# Design review: a minibinder against a CHC2 zinc finger protein

## The starting design and how it sat

The starting design was an 89-residue helical minibinder against a CHC2 zinc finger domain-containing protein from Bacteroidales.

Target sequence: MMNIEHIKSLSLKDYLANKGYYPVKEYTTYGMYRSPFREESSPSFKVDYRANLWYDFGRGEGGSIIDLVMKLHGCTLSQSIGLLENRVRLALLRRTTLNDR

Starting binder: MNLPEIIMLLKIHIEMLPTNTDDEIVKLIDHLAAKLPDTKNKEIKPILKKLRKMVKNGDFDKEKILKLLRKLLKLVEEELEEEEEEEEQ

The predicted pose of the binder on its target:
């Protein structure tokens, strides 16, 4: 039941880390990653942490976390929102379990 | 028509400009130029051409680039709005 603006605010860096993607070069306000869309040796996928936006310089495309999920899963906008909402629910459930002492 | 995609690219370029390297600026301008469709507003393509000329000449003044990108974004947004009004008729 989250609105689209809340979902867009979900951290790209955290999402990528949960998927096993880490920056090859990291700075305070951005990181350079190997693209999650293709094999490459030099990082060409930039994540700006302040703007919470990505750009793949090899493919010439970018966007928000929603655009990233849509492209990674080959899914619709609706489906990407559902995947991101489910991810937040699972994180809350794990947090509740840990605090249940 | 790729105007919504161009608007997205312009917004990304504007937001990331403070951290973009000279090489990244060139690549973003080239990607934008490659994707820009024919437009009715004749001011749009000259602005992009000016941006490309600036970086070819080694002028990476971010204030100038930002000003041109914002002007370009406004004009492309206006052209998309005009297209939507025509479709309503």
């Amino acid at each position: 039941m989250m609105n689209i603006e809340h979902i867009k605010s979900l951290s790209l860096k955290d999402y990528l880390a949960n998927k096993g993607y880490y920056p090859v070069k990291e700075y305070t306000t951005y990181g350079m990653y190997r693209s999650p869309f293709r094999e490459e040796s030099s990082p060409s996928f930039k994540v700006d942490y302040r703007a919470n936006l990505w750009y793949d310089f090899g493919r010439g495309e970018g966007g928000s976390i929603i655009d990233l999920v849509m492209k990674l899963h080959g899914c619709t906008l609706s489906q990407s929102i559902g995947l991101l909402e489910n991810r937040v629910r699972l994180a809350l459930l794990r947090r509740t379990t840990l605090n249940d002492r | 028509m790729n105007l919504p995609e161009i608007i997205m690219l312009l917004k990304i370029h504007i937001e990331m400009l403070p951290t973009n390297t000279d090489d990244e600026i060139v690549k973003l301008i080239d990607h934008l130029a490659a994707k820009l469709p024919d437009t009715k507003n004749k001011e749009i393509k000259p602005i992009l051409k000016k941006l490309r000329k600036m970086v070819k000449n080694g002028d990476f003044d971010k204030e100038k680039i930002l000003k041109l990108l914002r002007k370009l974004l406004k004009l492309v947004e206006e052209e998309l709005e005009e297209e939507e009004e025509e479709e309503e008729q």

All structures and binding effects here came from computational prediction, not laboratory measurement.

The binder's first two helices lay against the target's strands. On helix 1, L9, I12 and M16 gathered around target Y55, while E15 formed a salt bridge with target R50. Binder T19, loop residue N20 and helix 2's E24 made polar contacts with target K46. Further along helix 2, K27, L28 and H31 rested against target F57, and K35 reached the backbone of target G60.

## Around target K46 and L53

Round 1 combined M8S and E24Q. Binder M8 had grazed target G62, G63 and D67, and E24 had formed a salt bridge with target K46 beside F57. The complex was predicted to form more readily, and this variant became the parent. S8 made no steady contact, while Q24 hydrogen-bonded to target K46 and packed against it and F57. Either mutation could have supplied the gain.

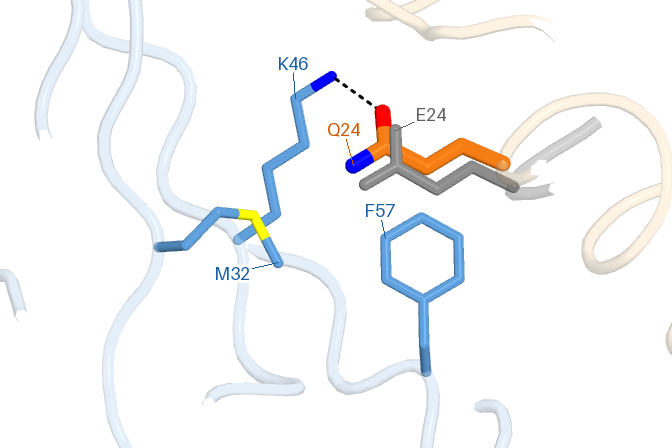
E24Q beside target M32, K46 and F57, with the old side chain gray, the new one orange and target residues blue. Dashes in these pictures mark polar contacts in a single prediction; some don't hold up in repeat predictions, and the text doesn't count them.

Round 2 introduced L9Y, E15I, N20L and K35R, where the parent touched target Y55, L53, K46 and, faintly, G60, respectively. The variant likely ranked far below the parent as a binder. It could not be placed reliably, though leucine's inability to replace N20's side-chain hydrogen bond was one possible cost.

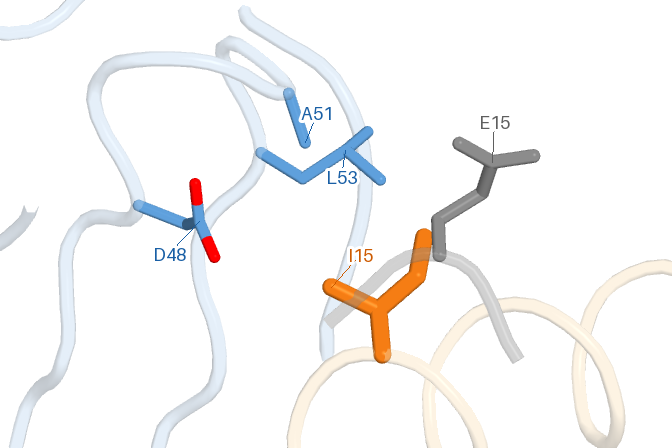
E15I near target D48, A51 and L53.

Round 3 tried E15G, P18I, L28A and K35R. Binder E15 had leaned on target L53 and K35 had brushed target G60; P18 and L28 lacked steady partners. My read was a probable large loss in affinity. No dependable pose emerged, but glycine may have loosened helix 1, or alanine left a packing gap.

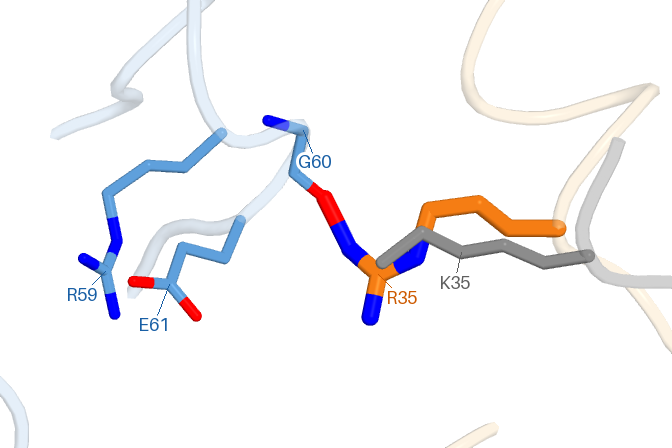
K35R near target R59, G60 and E61.

Round 4 made only E15H, at the contact with target L53. Binding was predicted to strengthen, and the mutation was carried forward. H15 lay against target A51 and I12 regained a contact with target Y55 lost in round 1, although T19 and Q24 gave up hydrogen bonds to target D48 and K46, respectively. Removing a negative charge near target D48 may have helped.

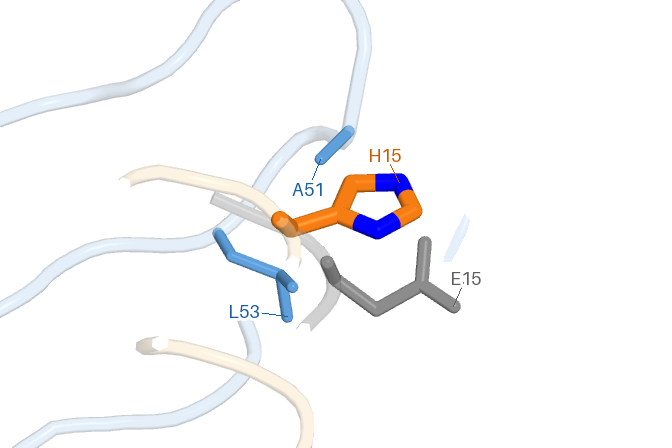
E15H beside target A51 and L53.

## Target Y55 and the surrounding strands

Round 5 brought L9P, M16L, N20R and K27Y. Binder L9, N20 and K27 had contacted target Y55, K46 and F57, respectively, while M16 spanned target K46, D48, L53, W54 and Y55. The modelled complex formed far less readily. Its geometry was uncertain, leaving proline's disruption of helix 1 and the loss of methionine's reach as suspects.

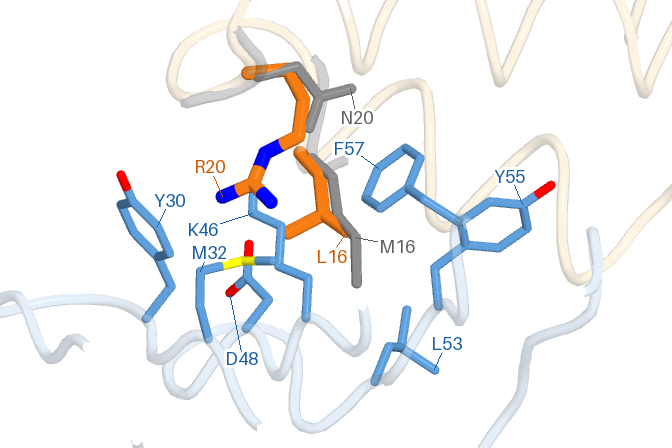
M16L and N20R laid onto the parent's pose, with target Y30, M32, K46, D48, L53, Y55 and F57.

Round 6 changed helix 1 through L9T, I12A, H13A and T19I. The first three positions had touched target Y55, with I12 also on target G62; T19 had met target Y30 and hydrogen-bonded to target K46. This variant likely ranked above the parent as a binder, and replaced it.

T9 hydrogen-bonded to the backbone of target G62 through both its hydroxyl and its own backbone. A12 sat against target G62, A13 against target Y55, and I19 across target Y30, K46 and D48. Binder E5 gained a salt bridge to target K71, S8 a hydrogen bond to target D67, and Q24 its former bond to target K46, while H31 left target Y55. Smaller side chains plausibly let the helix approach the exposed, glycine-rich backbone, though no mutation was isolated.

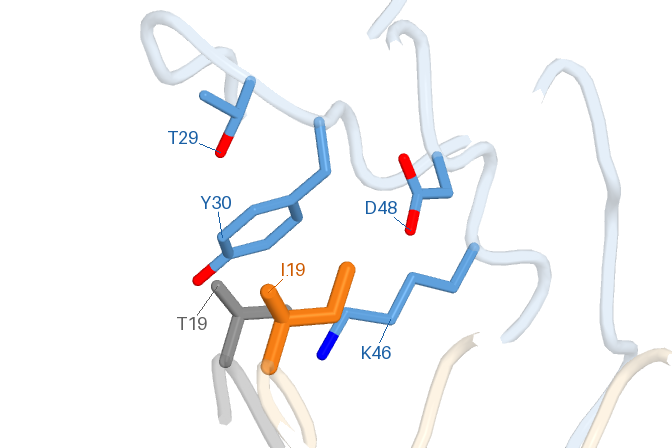
T19I among target T29, Y30, K46 and D48.

Round 7 combined T9P, M16H, H31F and K35M. Binder T9 had bonded to target G62, M16 had spanned the strands, H31 had bonded to target F57's backbone, and K35 had touched target G60. I read the prediction as a large loss in affinity. There was no trustworthy pose, but neither proline nor phenylalanine could supply the side-chain hydrogen bonds they displaced.

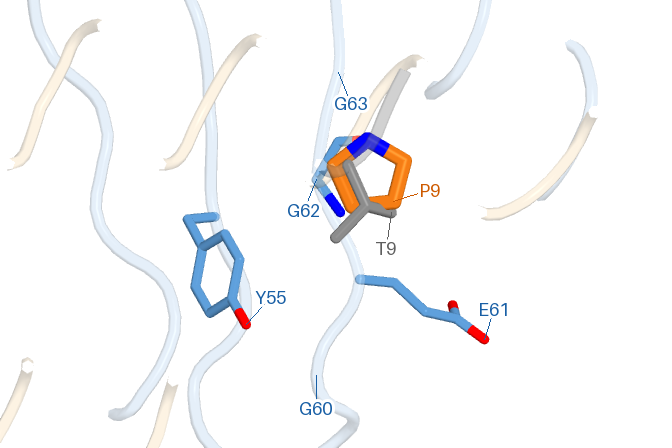
T9P laid onto the parent's pose, with target Y55, G60, E61, G62 and G63.

Round 8 tested Q24V alone, replacing a glutamine that bonded to target K46 and rested on target F57. Predicted binding weakened sharply. With no settled pose to inspect, I inferred that short, branched valine lacked the reach and polarity to engage the lysine.

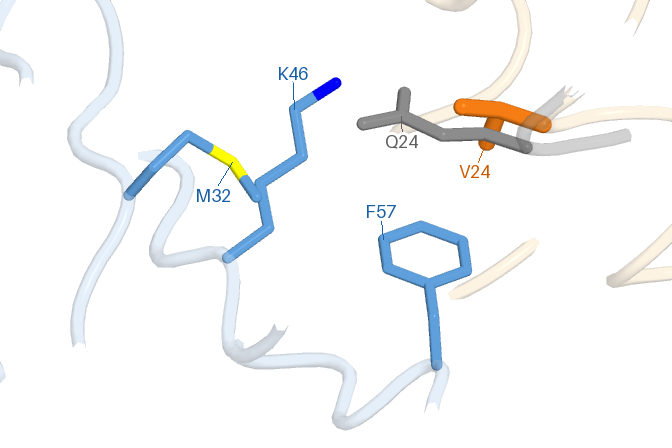
Q24V near target M32, K46 and F57.

Round 9 made H15F, M16I, Q24D and L28S. Binder H15 had touched target L53, M16 and L28 had shared target Y55, and Q24 had bonded to target K46. The complex was expected to form much less readily. No clear arrangement emerged; reduced hydrophobic cover on target Y55 and aspartate's shorter reach were possible causes.

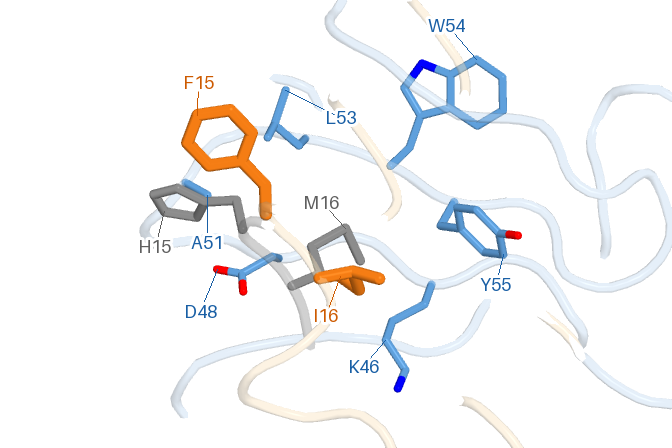
M16I and H15F near target K46, D48, A51, L53, W54 and Y55.

## The outer surface and the edge at target L53

Round 10 placed E84L on helix 4, which position had no steady target contact. The variant likely ranked alongside the parent as a binder and was not kept. Leucine found no partner either, consistent with its distance from the interface.

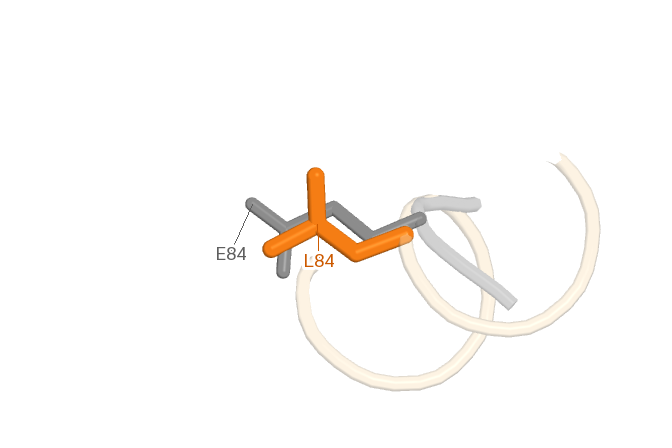
E84L, with no target residue close enough to draw.

Round 11 made H15V at the contact with target L53. My read was probably no real difference in affinity, so the parent stood. V15 kept that contact, and binder A12 joined it. This suggested that round 4 owed more to removing glutamate than to adding histidine.

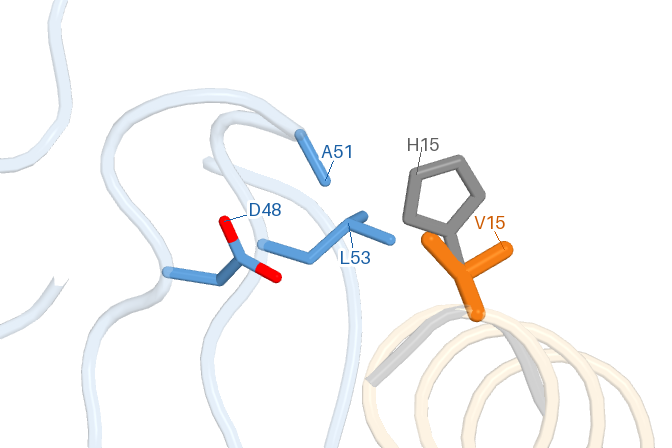
H15V beside target D48, A51 and L53.

## From target K46 to the glycine-rich stretch

Round 12 tried A12V, N20H, Q24K and L28F. Binder A12 had touched target G62, N20 and Q24 had shared target K46 and F57, and L28 had met target Y55. Binding was predicted to weaken greatly. The pose was unresolved, so crowding and repulsion between K24 and target K46 remained conjectures.

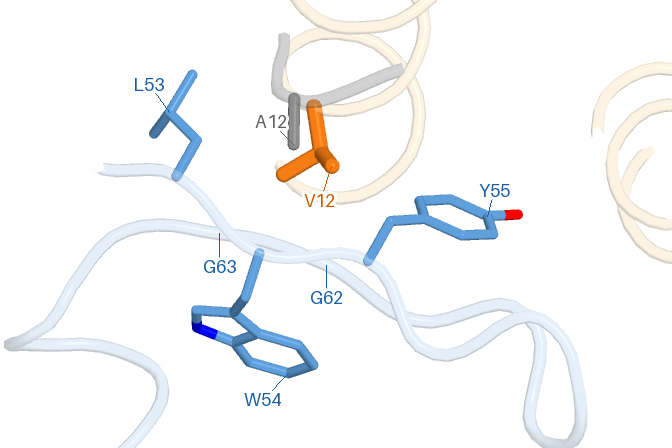
A12V laid onto the parent's pose, with target L53, W54, Y55, G62 and G63.

Round 13 combined I19T, N20Y, Q24E and L28I, changing the residues bonded to target K46 and a leucine on target Y55. The computed complex formed far less readily. T19 kept its backbone bond to target K46 and E24 formed a salt bridge there, but Y20 packed without hydrogen-bonding. I28 touched target Y55 and F57. Losing N20's bond may have outweighed the additions.

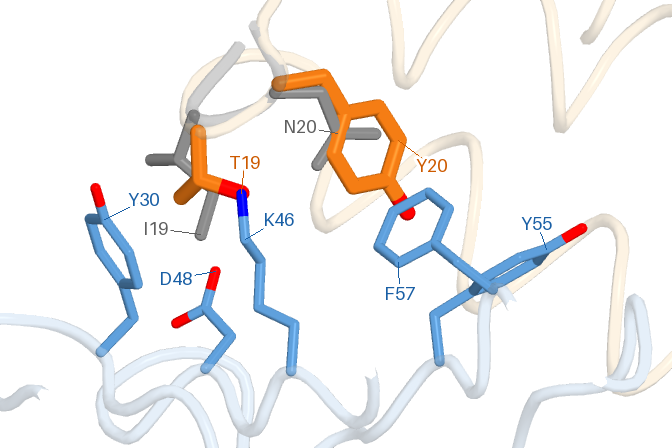
I19T and N20Y among target Y30, K46, D48, Y55 and F57.

Round 14 made A12L, where alanine had sat on target G62. The binder likely ranked far below the parent. Leucine reached target L53, G62 and G63, but E5, S8 and T9 lost their respective contacts with target K71, D67 and Y55. The extra bulk apparently propped the start of helix 1 away from the target.

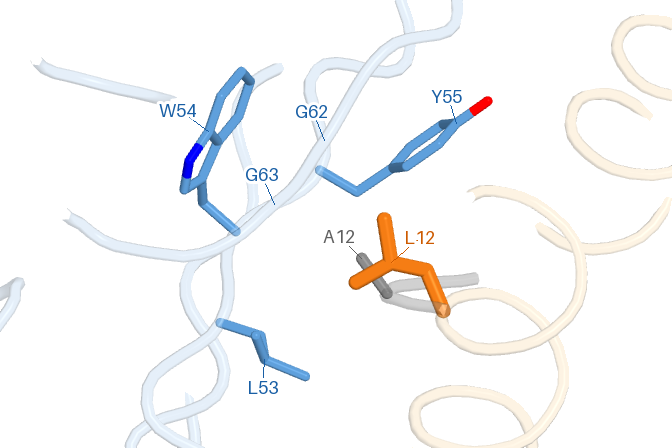
A12L among target L53, W54, Y55, G62 and G63.

Round 15 paired H15Y and K27R, at contacts with target L53 and F57, respectively. Affinity probably changed little, and neither was retained. Both contacts survived and Y15 added target A51, suggesting that these positions had room for alternatives.

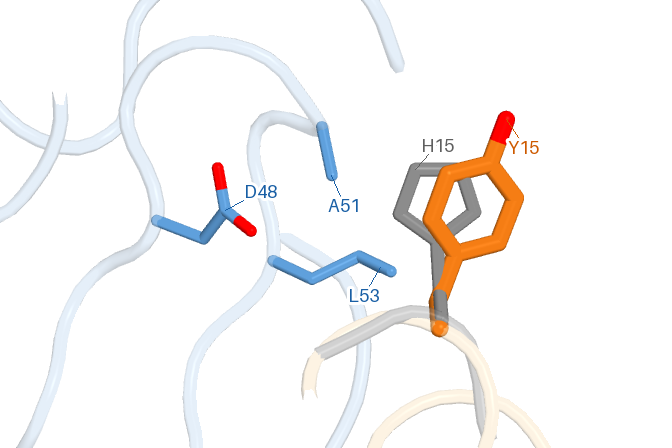
H15Y beside target D48, A51 and L53.

Round 16 introduced I19T, Q24E, K27T and L28M. Binder I19 and Q24 had bonded to target K46, K27 had touched target F57, and L28 target Y55. Predicted binding was essentially unchanged, and the parent stayed. T19 hydrogen-bonded to target K46, E24 and T27 lay on target F57, and M28 on target Y55. Since I19T and Q24E also appeared in round 13, suspicion for that loss fell on N20Y or L28I.

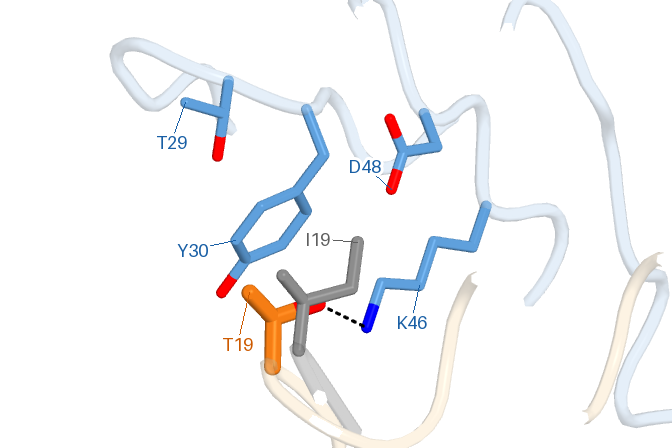
I19T among target T29, Y30, K46 and D48.

Round 17 paired T9L and H31W, replacing residues bonded to the backbones of target G62 and F57, respectively. The complex was predicted to form much less readily. W31 kept its bond and K35 gained one to target G60, but L9 no longer bonded to target G62. That seemed the likelier cause, although tryptophan's bulk could have contributed.

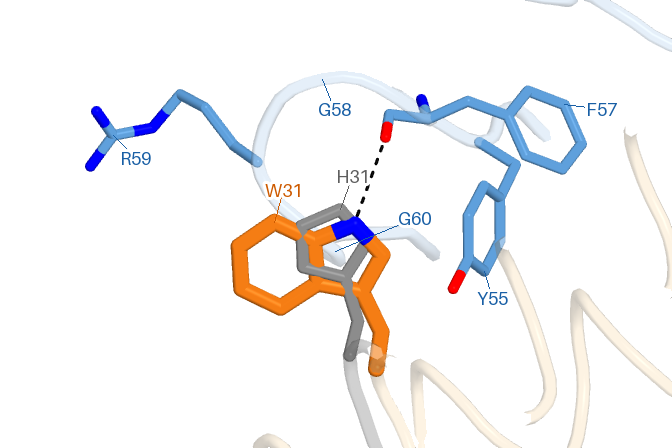
H31W beside target Y55, F57, G58, R59 and G60.

Round 18 made S8D and L28D, where serine had bonded to target D67 and leucine had touched target Y55. The variant likely fell far below the parent as a binder. No reliable pose resulted; D8 may have repelled target D67, and D28 put a charge into a hydrophobic contact.

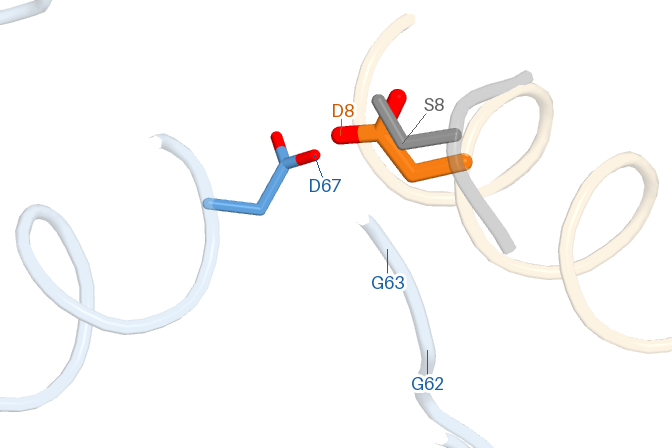
S8D laid onto the parent's pose, with target G62, G63 and D67.

Round 19 tested A13F, where alanine had rested on target Y55. My read was a probable loss in affinity. Phenylalanine only grazed that tyrosine, while binder K27 and H31 lost their packing on target F57 and R59, respectively. The ring may have nudged helix 2 aside.

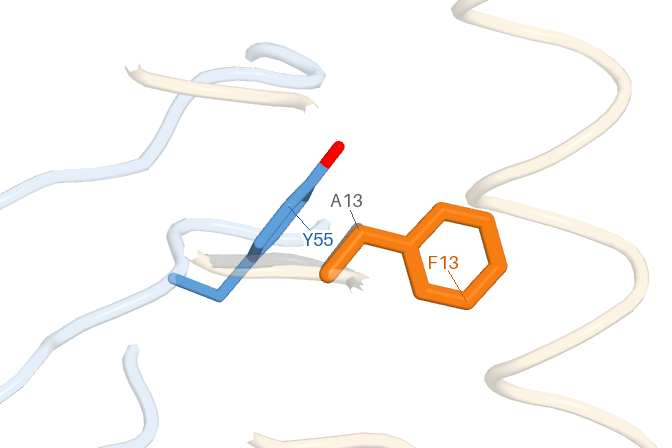
A13F beside target Y55.

## The whole interface

The best design came from round 6 and carried M8S, L9T, I12A, H13A, E15H, T19I and E24Q. It was predicted to bind far better than the start, with a confidently modelled interface.

Final binder: MNLPEIISTLKAAIHMLPINTDDQIVKLIDHLAAKLPDTKNKEIKPILKKLRKMVKNGDFDKEKILKLLRKLLKLVEEELEEEEEEEEQ

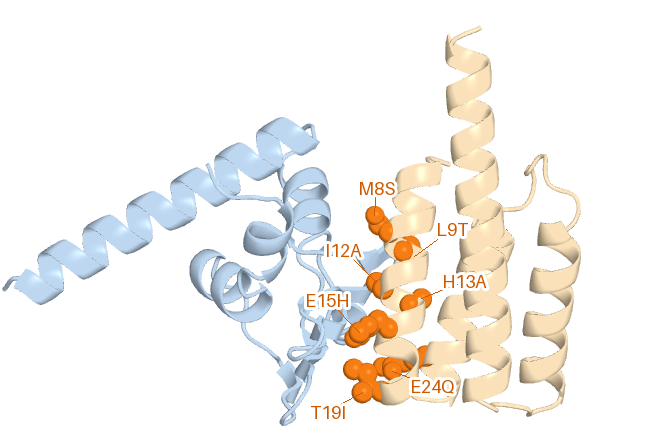
The final complex, with the target pale blue, the binder pale orange and side chains that differ from the start as orange spheres.

The predictions favored a close fit of helix 1 against the target: threonine at 9 bonding to target G62, alanines at 12 and 13, and E5 and S8 pairing with target K71 and D67. Binder M16 and L28 supplied hydrophobic packing on target Y55, while H31 bonded to target F57's backbone. Around target K46, the favored arrangement was I19 with polar N20 and Q24. Every variant replacing M16 or N20 fared much worse, though always alongside other mutations.

Binder position 15 accepted histidine, valine or tyrosine, and positions 19, 27 and 84 also allowed some variation. The clearest things to avoid were bulk at 12 or 13 and valine at 24. Combined mutations argued more tentatively against proline in helix 1, losing the hydroxyl at 9, and acidic side chains at 8 or 28.